Side-chain replacements in a minibinder against a GAF domain-containing protein

The target was a GAF domain-containing protein, modelled with the sequence: MPASLSSPSSLNTVACGLAQGGQPESGLNALGAALQERIGYRLFTVLVLDWNAGLSRRCFSTQPTAYPAGGSKPIREDSEFYAAVVLQGEPRLCMDRDDCARAFPDHELIASLGCESAVNVPVRWNGRTLGSLNLLHQAGWYRREMYAELAWYSALAIPVVQDIIRTTQNNEGKS

The starting design was a 64-residue minibinder with the sequence: MSEDEEESEDEEEIERFIKELIKVIENLKKIYKSTSDPEVKKVIRALIQAFSEYIEFLMKRSEQ

Folding the sequences together gives this model.
């Protein structure tokens, strides 16, 4: 039996949230709830990559005051994130505080939230990474054995991530 | 607990898992019907197909 068989009700929680009105919030909140139940995190964020503009954006955060969504940054092609999540289409794992310090310029803020490990999971469609699901927790929390289940959540995230990117591009084109 | 009873419990877990995946597909169909965006429709069709193929895989393994 595949390892991902352990929580079909949590997959349905996400699908139900995506089917409701109030997007993207309803879908992203449901995703956060399912990931909290099944995987665990102290911080969950969603990053979208706008390839037409060359920008990355944090579009969702479970800690909106301490680690807010918003803003844009150039996509950094020289990063370990880019090599793993974008080029290889694979999750990137930071196992401890040292890994996070190498991976995240704001690692001190992240550590102040109790986060000393992370996994960045690609959201991919049609051969391209649209964004990532980013889960952070205490040191040693994330393991490669979680990748199979995380892949199902990242697949379910495709519609809402794609819609966020499309909406953002339309708004920028109108100004 | 007999080996036959353990196998029956595993088959029940697989059946419950398949039923939950069917619910996932039903919710994806609701999204498909409710959206007017053709690109979202393409993604939803692909997701429904992927979950359907996974269900078929699980059913074939349970028959062996």
């Amino acid at each position: 039996m595949p390892a991902s068989l352990s929580s079909p009700s949590s997959l349905n929680t996400v699908a139900c949230g995506l089917a409701q009105g109030g997007q993207p919030e309803s879908g992203l909140n449901a995703l956060g709830a399912a990931l909290q139940e099944r995987i665990g995190y102290r911080l969950f964020t969603v990053l979208v990559l706008d390839w037409n503009a060359g920008l990355s954006r944090r579009c969702f955060s479970t800690q909106p005051t301490a680690y807010p969504a918003g803003g844009s940054k150039p996509i950094r092609e020289d990063s370990e994130f880019y090599a793993a999540v974008v080029l290889q289409g694979e999750p990137r794992l930071c196992m401890d505080r040292d890994d996070c310090a190498r991976a995240f310029p704001d690692h001190e803020l992240i550590a102040s939230l109790g986060c000393e490990s992370a996994v960045n999971v690609p959201v991919r469609w049609n051969g391209r990474t649209l964004g990532s699901l980013n889960l952070l927790h205490q040191a040693g929390w994330y393991r490669r054995e979680m990748y199979a289940e995380l892949a199902w959540y990242s697949a379910l995230a495709i519609p809402v991530v794609q819609d966020i990117i499309r909406t953002t591009q339309n708004n920028e084109g109108k100004s | 607990m007999s080996e036959d009873e353990e196998e029956s419990e595993d088959e029940e877990e697989i059946e419950r898992f398949i039923k939950e995946l069917i619910k996932v597909i039903e919710n994806l169909k609701k999204i498909y019907k409710s959206t007017s965006d053709p690109e979202v429709k393409k993604v939803i069709r692909a997701l429904i197909q992927a979950f359907s193929e996974y269900i078929e895989f699980l059913m074939k393994r349970s028959e062996q």

The site was largely helical and nonpolar. The binder's first helix lay along target residues Leu5 to Ala19, a stretch that included the polar Asn12. Its second helix covered target Trp125 and a hydrophobic strip from Trp152 to Pro159, while the connecting loop reached target Arg166. Each candidate was made from, and compared with, the best design so far, termed the reference. All structures and binding effects were computed estimates that await experimental confirmation.

With Asn27→Tyr + Lys42→Met, the binder was predicted to grip the target more loosely than the reference did. Asn27 had hydrogen-bonded to target Asn12 and rested against Ala15 and Cys16, whereas Lys42 had only grazed target Trp125. The candidate could not be placed reliably, perhaps because an aromatic ring could not substitute for the compact amide.

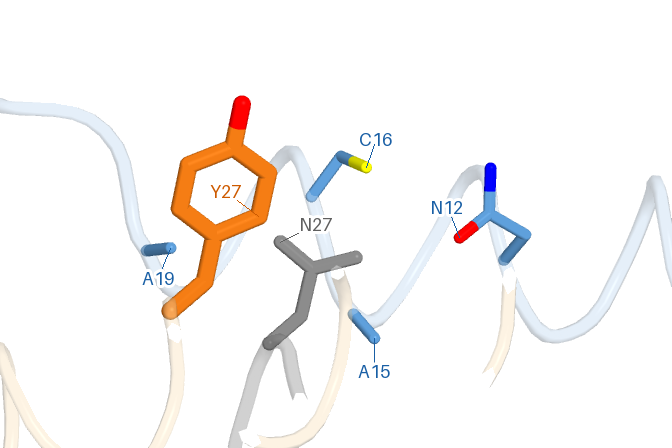
Asn27→Tyr is shown with the old side chain in gray, the new one in orange and target Asn12, Ala15, Cys16 and Ala19 in blue. Only one of the repeated predictions is pictured each time, with dashes for its possible hydrogen bonds; the text counts only contacts that most of the models share.

Predicted affinity after Asn27→His + Ala46→Leu + Tyr54→Trp stood below that of the reference. All three replacements enlarged residues already in contact, with Ala46 against target Trp125 and Tyr54 against target Pro2, Leu5 and Trp152. Crowding was a plausible cause, although no dependable pose emerged to show it.

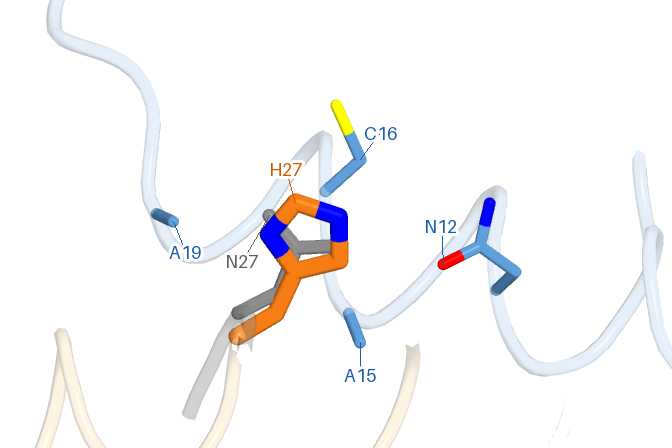
Asn27→His is shown beside target Asn12, Ala15, Cys16 and Ala19.

Leu28→Ile + Leu47→Gly + Tyr54→Trp rendered the modelled binder less sticky toward the target. Leu47 had covered target Ala155 and Pro159, and glycine both removes such packing and tends to destabilize helices. Tyr54 also lost the hydroxyl likely responsible for its hydrogen bond to target Ser4. The new contacts remained uncertain.

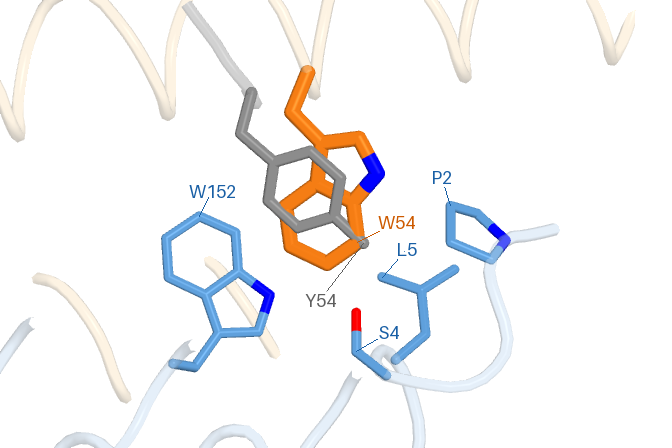
Tyr54→Trp is laid onto the earlier design's pose, near target Pro2, Ser4, Leu5 and Trp152.

The calculations placed Glu20→Gln + Asp37→Gln + Arg61→Ala below the reference. Glu20 had lain against target Pro8 and Ser9, and Arg61 had scarcely reached target Met1. Asp37 had formed a salt bridge with target Arg166, which neutral glutamine cannot do. That loss may have mattered, but the complex was too uncertain to tell.

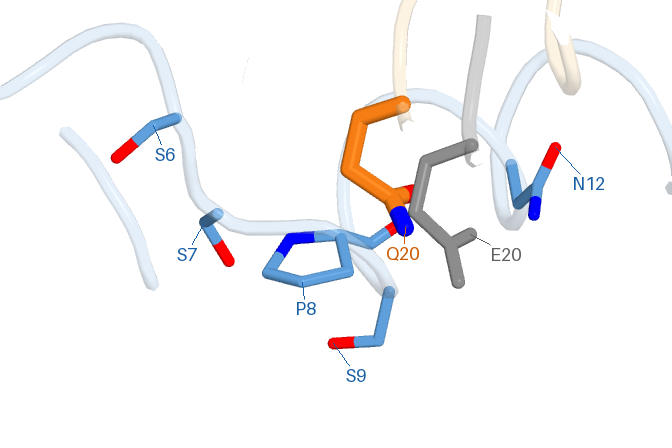
Glu20→Gln is shown near target Pro8, Ser9 and Asn12.

Relative to the reference, Val24→Leu + Phe51→Ile was predicted to disfavor complex formation. Val24 had fitted against target Leu11 and Asn12, and Phe51 against target Trp152 and Leu156. No clear binding mode was found. Leucine may have been too long for position 24, though its effect was not isolated.

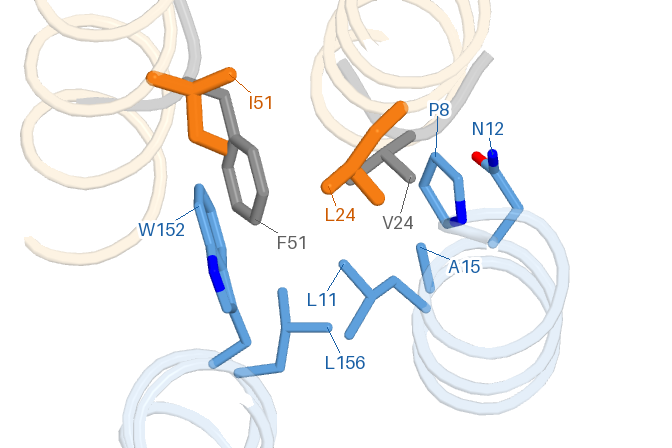
Val24→Leu + Phe51→Ile is shown with target Leu11, Asn12, Trp152 and Leu156.

Once Phe17→Trp + Leu47→Tyr was made, the expected grip was looser than that of the reference. Phe17 had contacted target Leu5 and Pro8, while Leu47 had faced the hydrophobic strip. The larger side chains may have held the helices away from the target, although their placement could not be established.

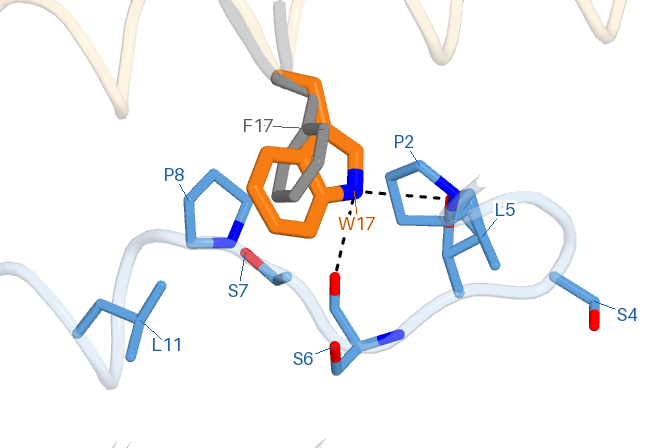
Phe17→Trp is shown near target Leu5, Pro8 and Leu11.

Computed affinity after Val43→Leu + Leu47→Phe fell below that of the reference. Val43 had nestled among target Trp125, Ile158 and Pro159, one helical turn from binder Leu47. Both replacements were nonpolar, yet no trustworthy pose resulted, suggesting that shape mattered here as well as hydrophobicity.

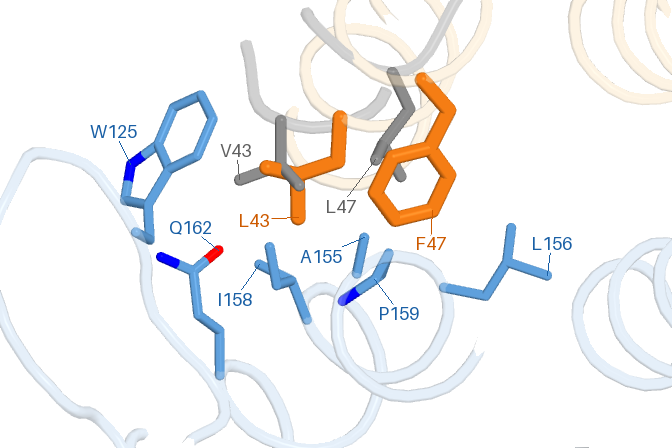
Val43→Leu + Leu47→Phe is shown against target Trp125, Ala155, Ile158 and Pro159.

Glu20→Asp + Ile44→Lys made the binder less adherent in the prediction. The first replacement shortened an acidic side chain, while the second put a charge where Ile44 had touched target Pro159. The cost of burying lysine offered a likely explanation, though the new arrangement was unresolved.

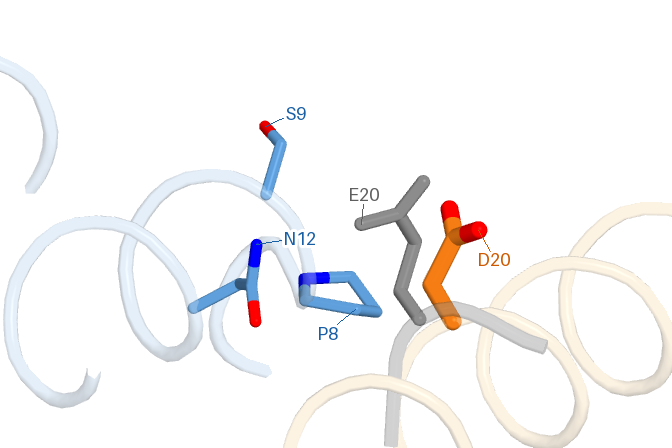
Glu20→Asp is shown beside target Pro8, Ser9 and Asn12.

Modelling placed Phe17→Val + Phe51→Val far above the reference, and this candidate became the new reference. Val17 kept contact with target Pro8 but not Leu5, and Val51 with target Trp152 but not Leu156. The reduced contacts did not themselves explain the gain. Removing two bulky rings may have let the helices seat better, but neither replacement could be credited alone.

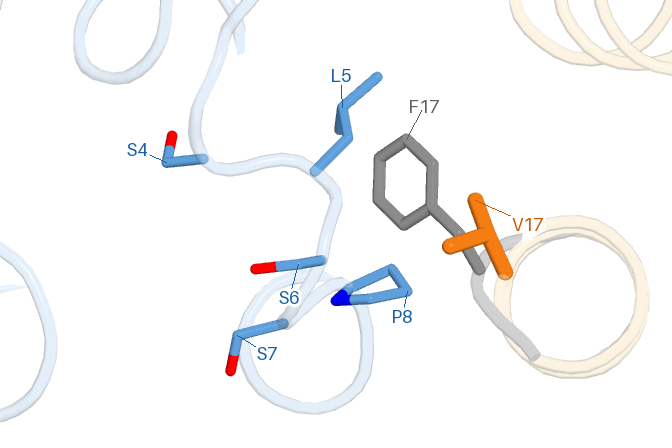
Phe17→Val is shown along target Ser4 to Pro8.

Against this reference, Val24→Ala + Thr35→Arg + Leu47→Asn was predicted to disfavor complex formation strongly. Thr35, in the loop, had made no steady target contact, whereas the other two positions supplied nonpolar packing. The candidate lacked a reliable pose, and polar asparagine facing target Ala155 and Pro159 seemed the likeliest liability.

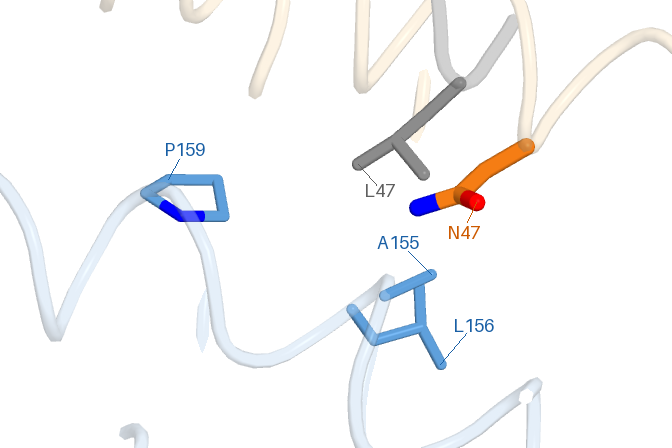
Leu47→Asn is shown with target Ala155, Leu156 and Pro159.

With Glu20→Asp + Val24→Ala, the modelled grip was far looser than that of the reference. The pair shortened side chains on successive turns of the first helix, where they had met target Pro8, Ser9, Leu11 and Asn12. Trimming both may have left too little packing in this background, but no firm structure was available to test that reading.

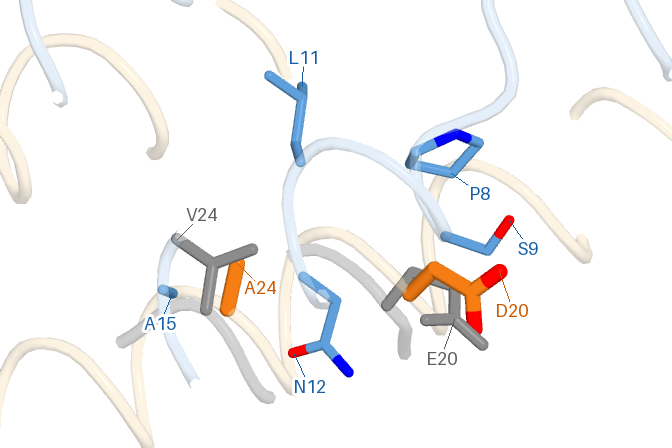
Glu20→Asp + Val24→Ala is shown near target Pro8, Ser9, Leu11 and Asn12.

Expected affinity after Leu28→His + Lys30→Arg stood far below that of the reference. Leu28 had only brushed target Leu156, and Lys30 had leaned on target Ala19. These modest contacts did not account for so large a loss, and the new ones were indeterminate. Histidine might have disturbed packing between the binder's own helices.

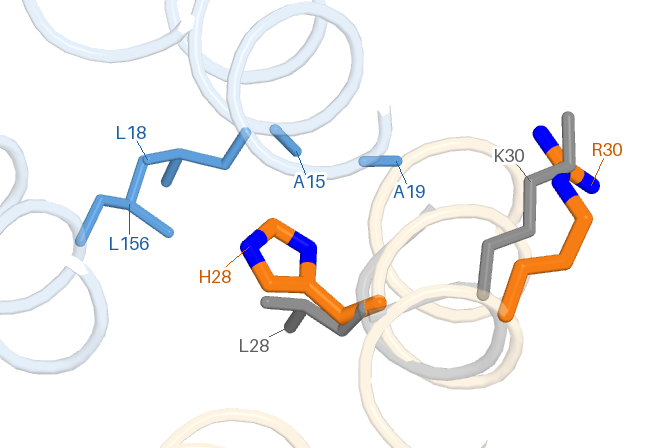
Leu28→His + Lys30→Arg is laid onto the earlier design's pose, beside target Ala15, Leu18, Ala19 and Leu156.

Asn27→Tyr + Leu47→Tyr + Phe57→Tyr left the binder much less sticky in the model. Phe57 had lacked a steady target contact, but the other replacements again put rings opposite target Asn12 and the hydrophobic strip. As before, no convincing complex emerged, consistent with limited room at one or both positions.

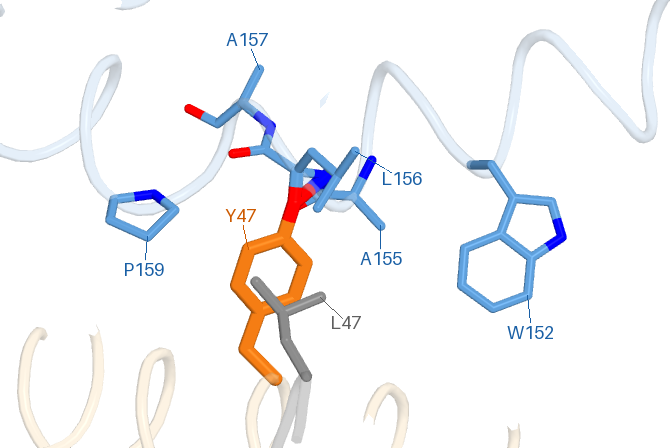
Leu47→Tyr is shown among target Trp152, Ala155, Leu156 and Pro159.

The calculations ranked Glu20→Asp + Leu21→Gly far below the reference. Both original residues had touched target Pro8. Glycine would remove the leucine's nonpolar contact and could loosen the first helix, which might explain why the binder found no well-defined position.

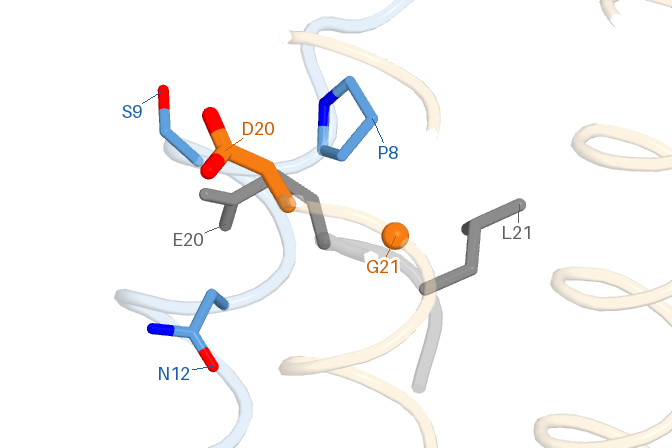
Glu20→Asp + Leu21→Gly is shown with target Pro8, Ser9 and Asn12.

Glu20→Asp + Lys23→Asn + Thr35→Arg was predicted to leave complex formation essentially unaffected, and was not carried forward. Asp20 still met target Pro8 and Ser9, and Asn23, like the lysine, hardly touched target Asn12. Arg35 gained a salt bridge to target Asp163, while binder Glu39 lost its hydrogen bond to target Trp125, so the two effects may have cancelled. Aspartate at position 20 could evidently be tolerated.

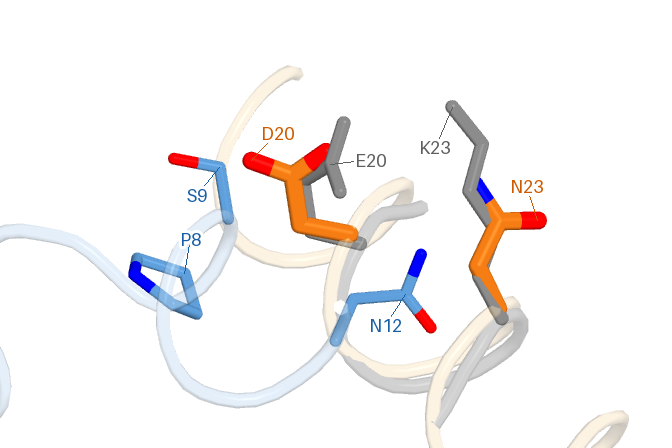
Glu20→Asp + Lys23→Asn is shown beside target Pro8, Ser9 and Asn12.

Once Val40→Ile + Ala50→Leu was made, the binder was predicted to grip more tightly, and it became the reference. Val40 had barely reached target Pro159 and Gln162, whereas Ile40 packed against both. Ala50 had made no steady contact, but Leu50 reached target Trp152, which binder Val51 no longer touched. Added nonpolar bulk thus appeared useful where it filled gaps, although the two contributions were not separated.

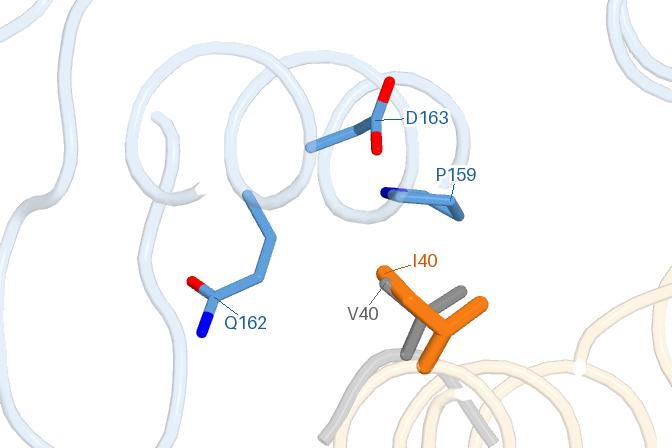
Val40→Ile is shown with target Pro159, Gln162 and Asp163.

Predicted affinity after Asp37→Ser + Ala46→Leu + Leu47→Met lay far below that of the reference. Serine could not keep the salt bridge to target Arg166, leucine added bulk against target Trp125, and flexible methionine replaced a branched side chain seated on target Ala155, Leu156 and Pro159. Any of these could have contributed, and the pose was too doubtful to distinguish them.

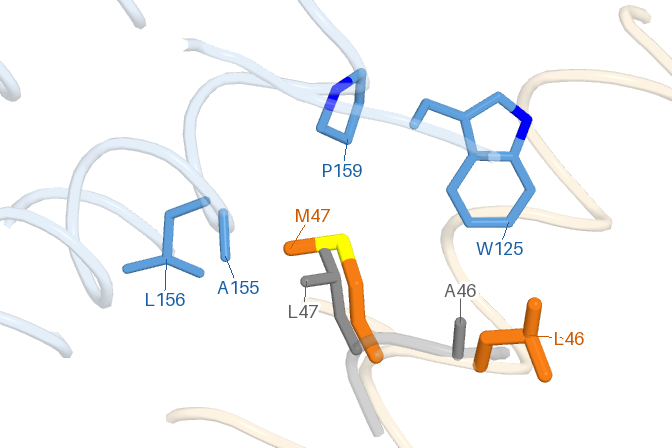
Ala46→Leu + Leu47→Met is shown against target Trp125, Ala155, Leu156 and Pro159.

Glu20→Asp + Ile31→Ala + Val43→Ser rendered the modelled binder stickier, and this candidate became the reference. Asp20 kept target Pro8 but lost Ser9, and Ala31 retained the isoleucine's contacts with target Leu18 and Ala19. Ser43 stayed against target Trp125 and exchanged packing on Ile158 and Pro159 for a hydrogen bond to Gln162. Binder Leu28 also settled onto target Ala15 and Leu156, suggesting that the smaller side chains together allowed a closer approach.

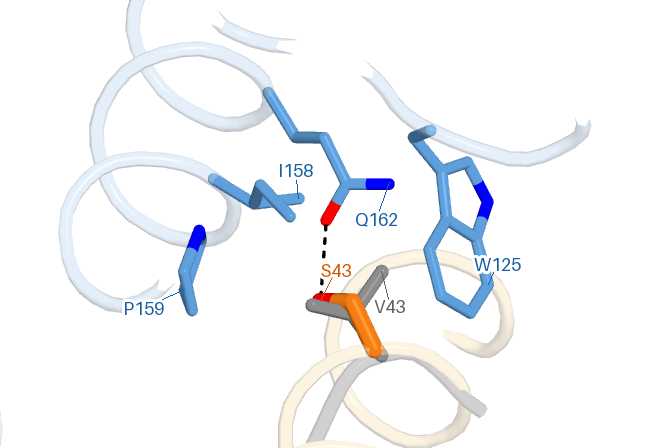
Val43→Ser is shown among target Trp125, Ile158, Pro159 and Gln162.

Modelling placed Arg16→Glu + Val17→Leu + Val24→Ala about level with the reference, which was retained. Glu16 gained contact with target Pro8, but Leu17 only skimmed target Pro8 and Ser9, where valine had packed on Leu5 and Pro8. Ala24 lost target Leu11 while keeping its packing and backbone hydrogen bond with Asn12. Elsewhere, binder Lys23 gained packing on target Asn12, binder Leu21 left target Pro8, and binder Tyr54 and Phe57 left target Met1. The gains and losses apparently balanced.

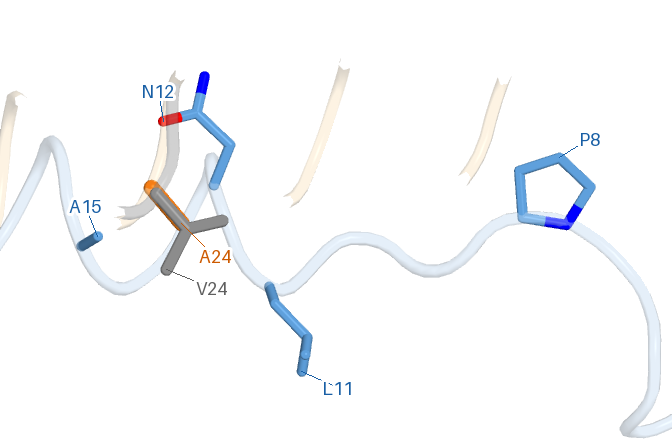
Val24→Ala is shown with target Pro8, Leu11, Asn12 and Ala15.

The best design overall carried Phe17→Val + Glu20→Asp + Ile31→Ala + Val40→Ile + Val43→Ser + Ala50→Leu + Phe51→Val. It ranked far above the starting design, with a confidently predicted interface, and its sequence was: MSEDEEESEDEEEIERVIKDLIKVIENLKKAYKSTSDPEIKKSIRALIQLVSEYIEFLMKRSEQ

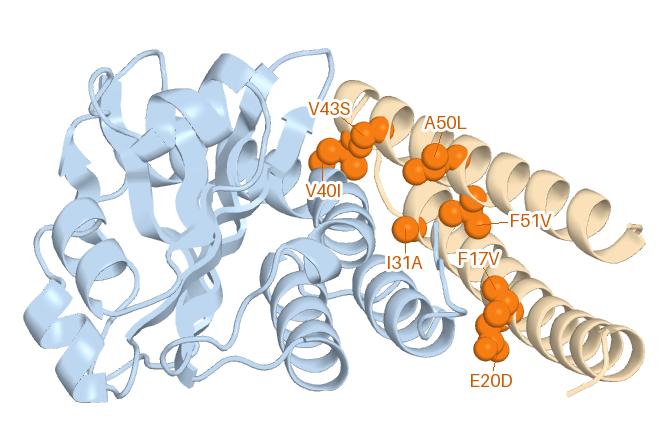
The final complex is shown with the target in pale blue, the binder in pale orange and the side chains that differ from the start as orange spheres.

Taken together, the predictions favored a mostly aliphatic binding face with a few polar anchors. On the first helix, this meant Val17 and Leu21 at target Pro8, a small residue at position 24 and Asn27 at target Asn12, Leu28 at target Ala15 and Leu156, and Ala31 at target Leu18 and Ala19. On the second, it meant Ile40, Ile44 and Leu47 around target Pro159, small Ser43 and Ala46 against target Trp125, and Leu50 and Tyr54 on target Trp152. Binder Asp37 supplied the charge opposite target Arg166, and binder Ser43 the hydrogen bond to target Gln162.

The predictions disfavored candidates with aromatic rings at binder positions 17, 27, 28, 47 or 51, extra bulk at 46 or 54, lysine at 44, glycine at 21, or no acid at 37. Every candidate that replaced Leu47 fared worse. Because replacements always came in groups, these preferences remained inferences, but the pattern favored trimming large side chains already against the target and extending nonpolar ones that fell short of it.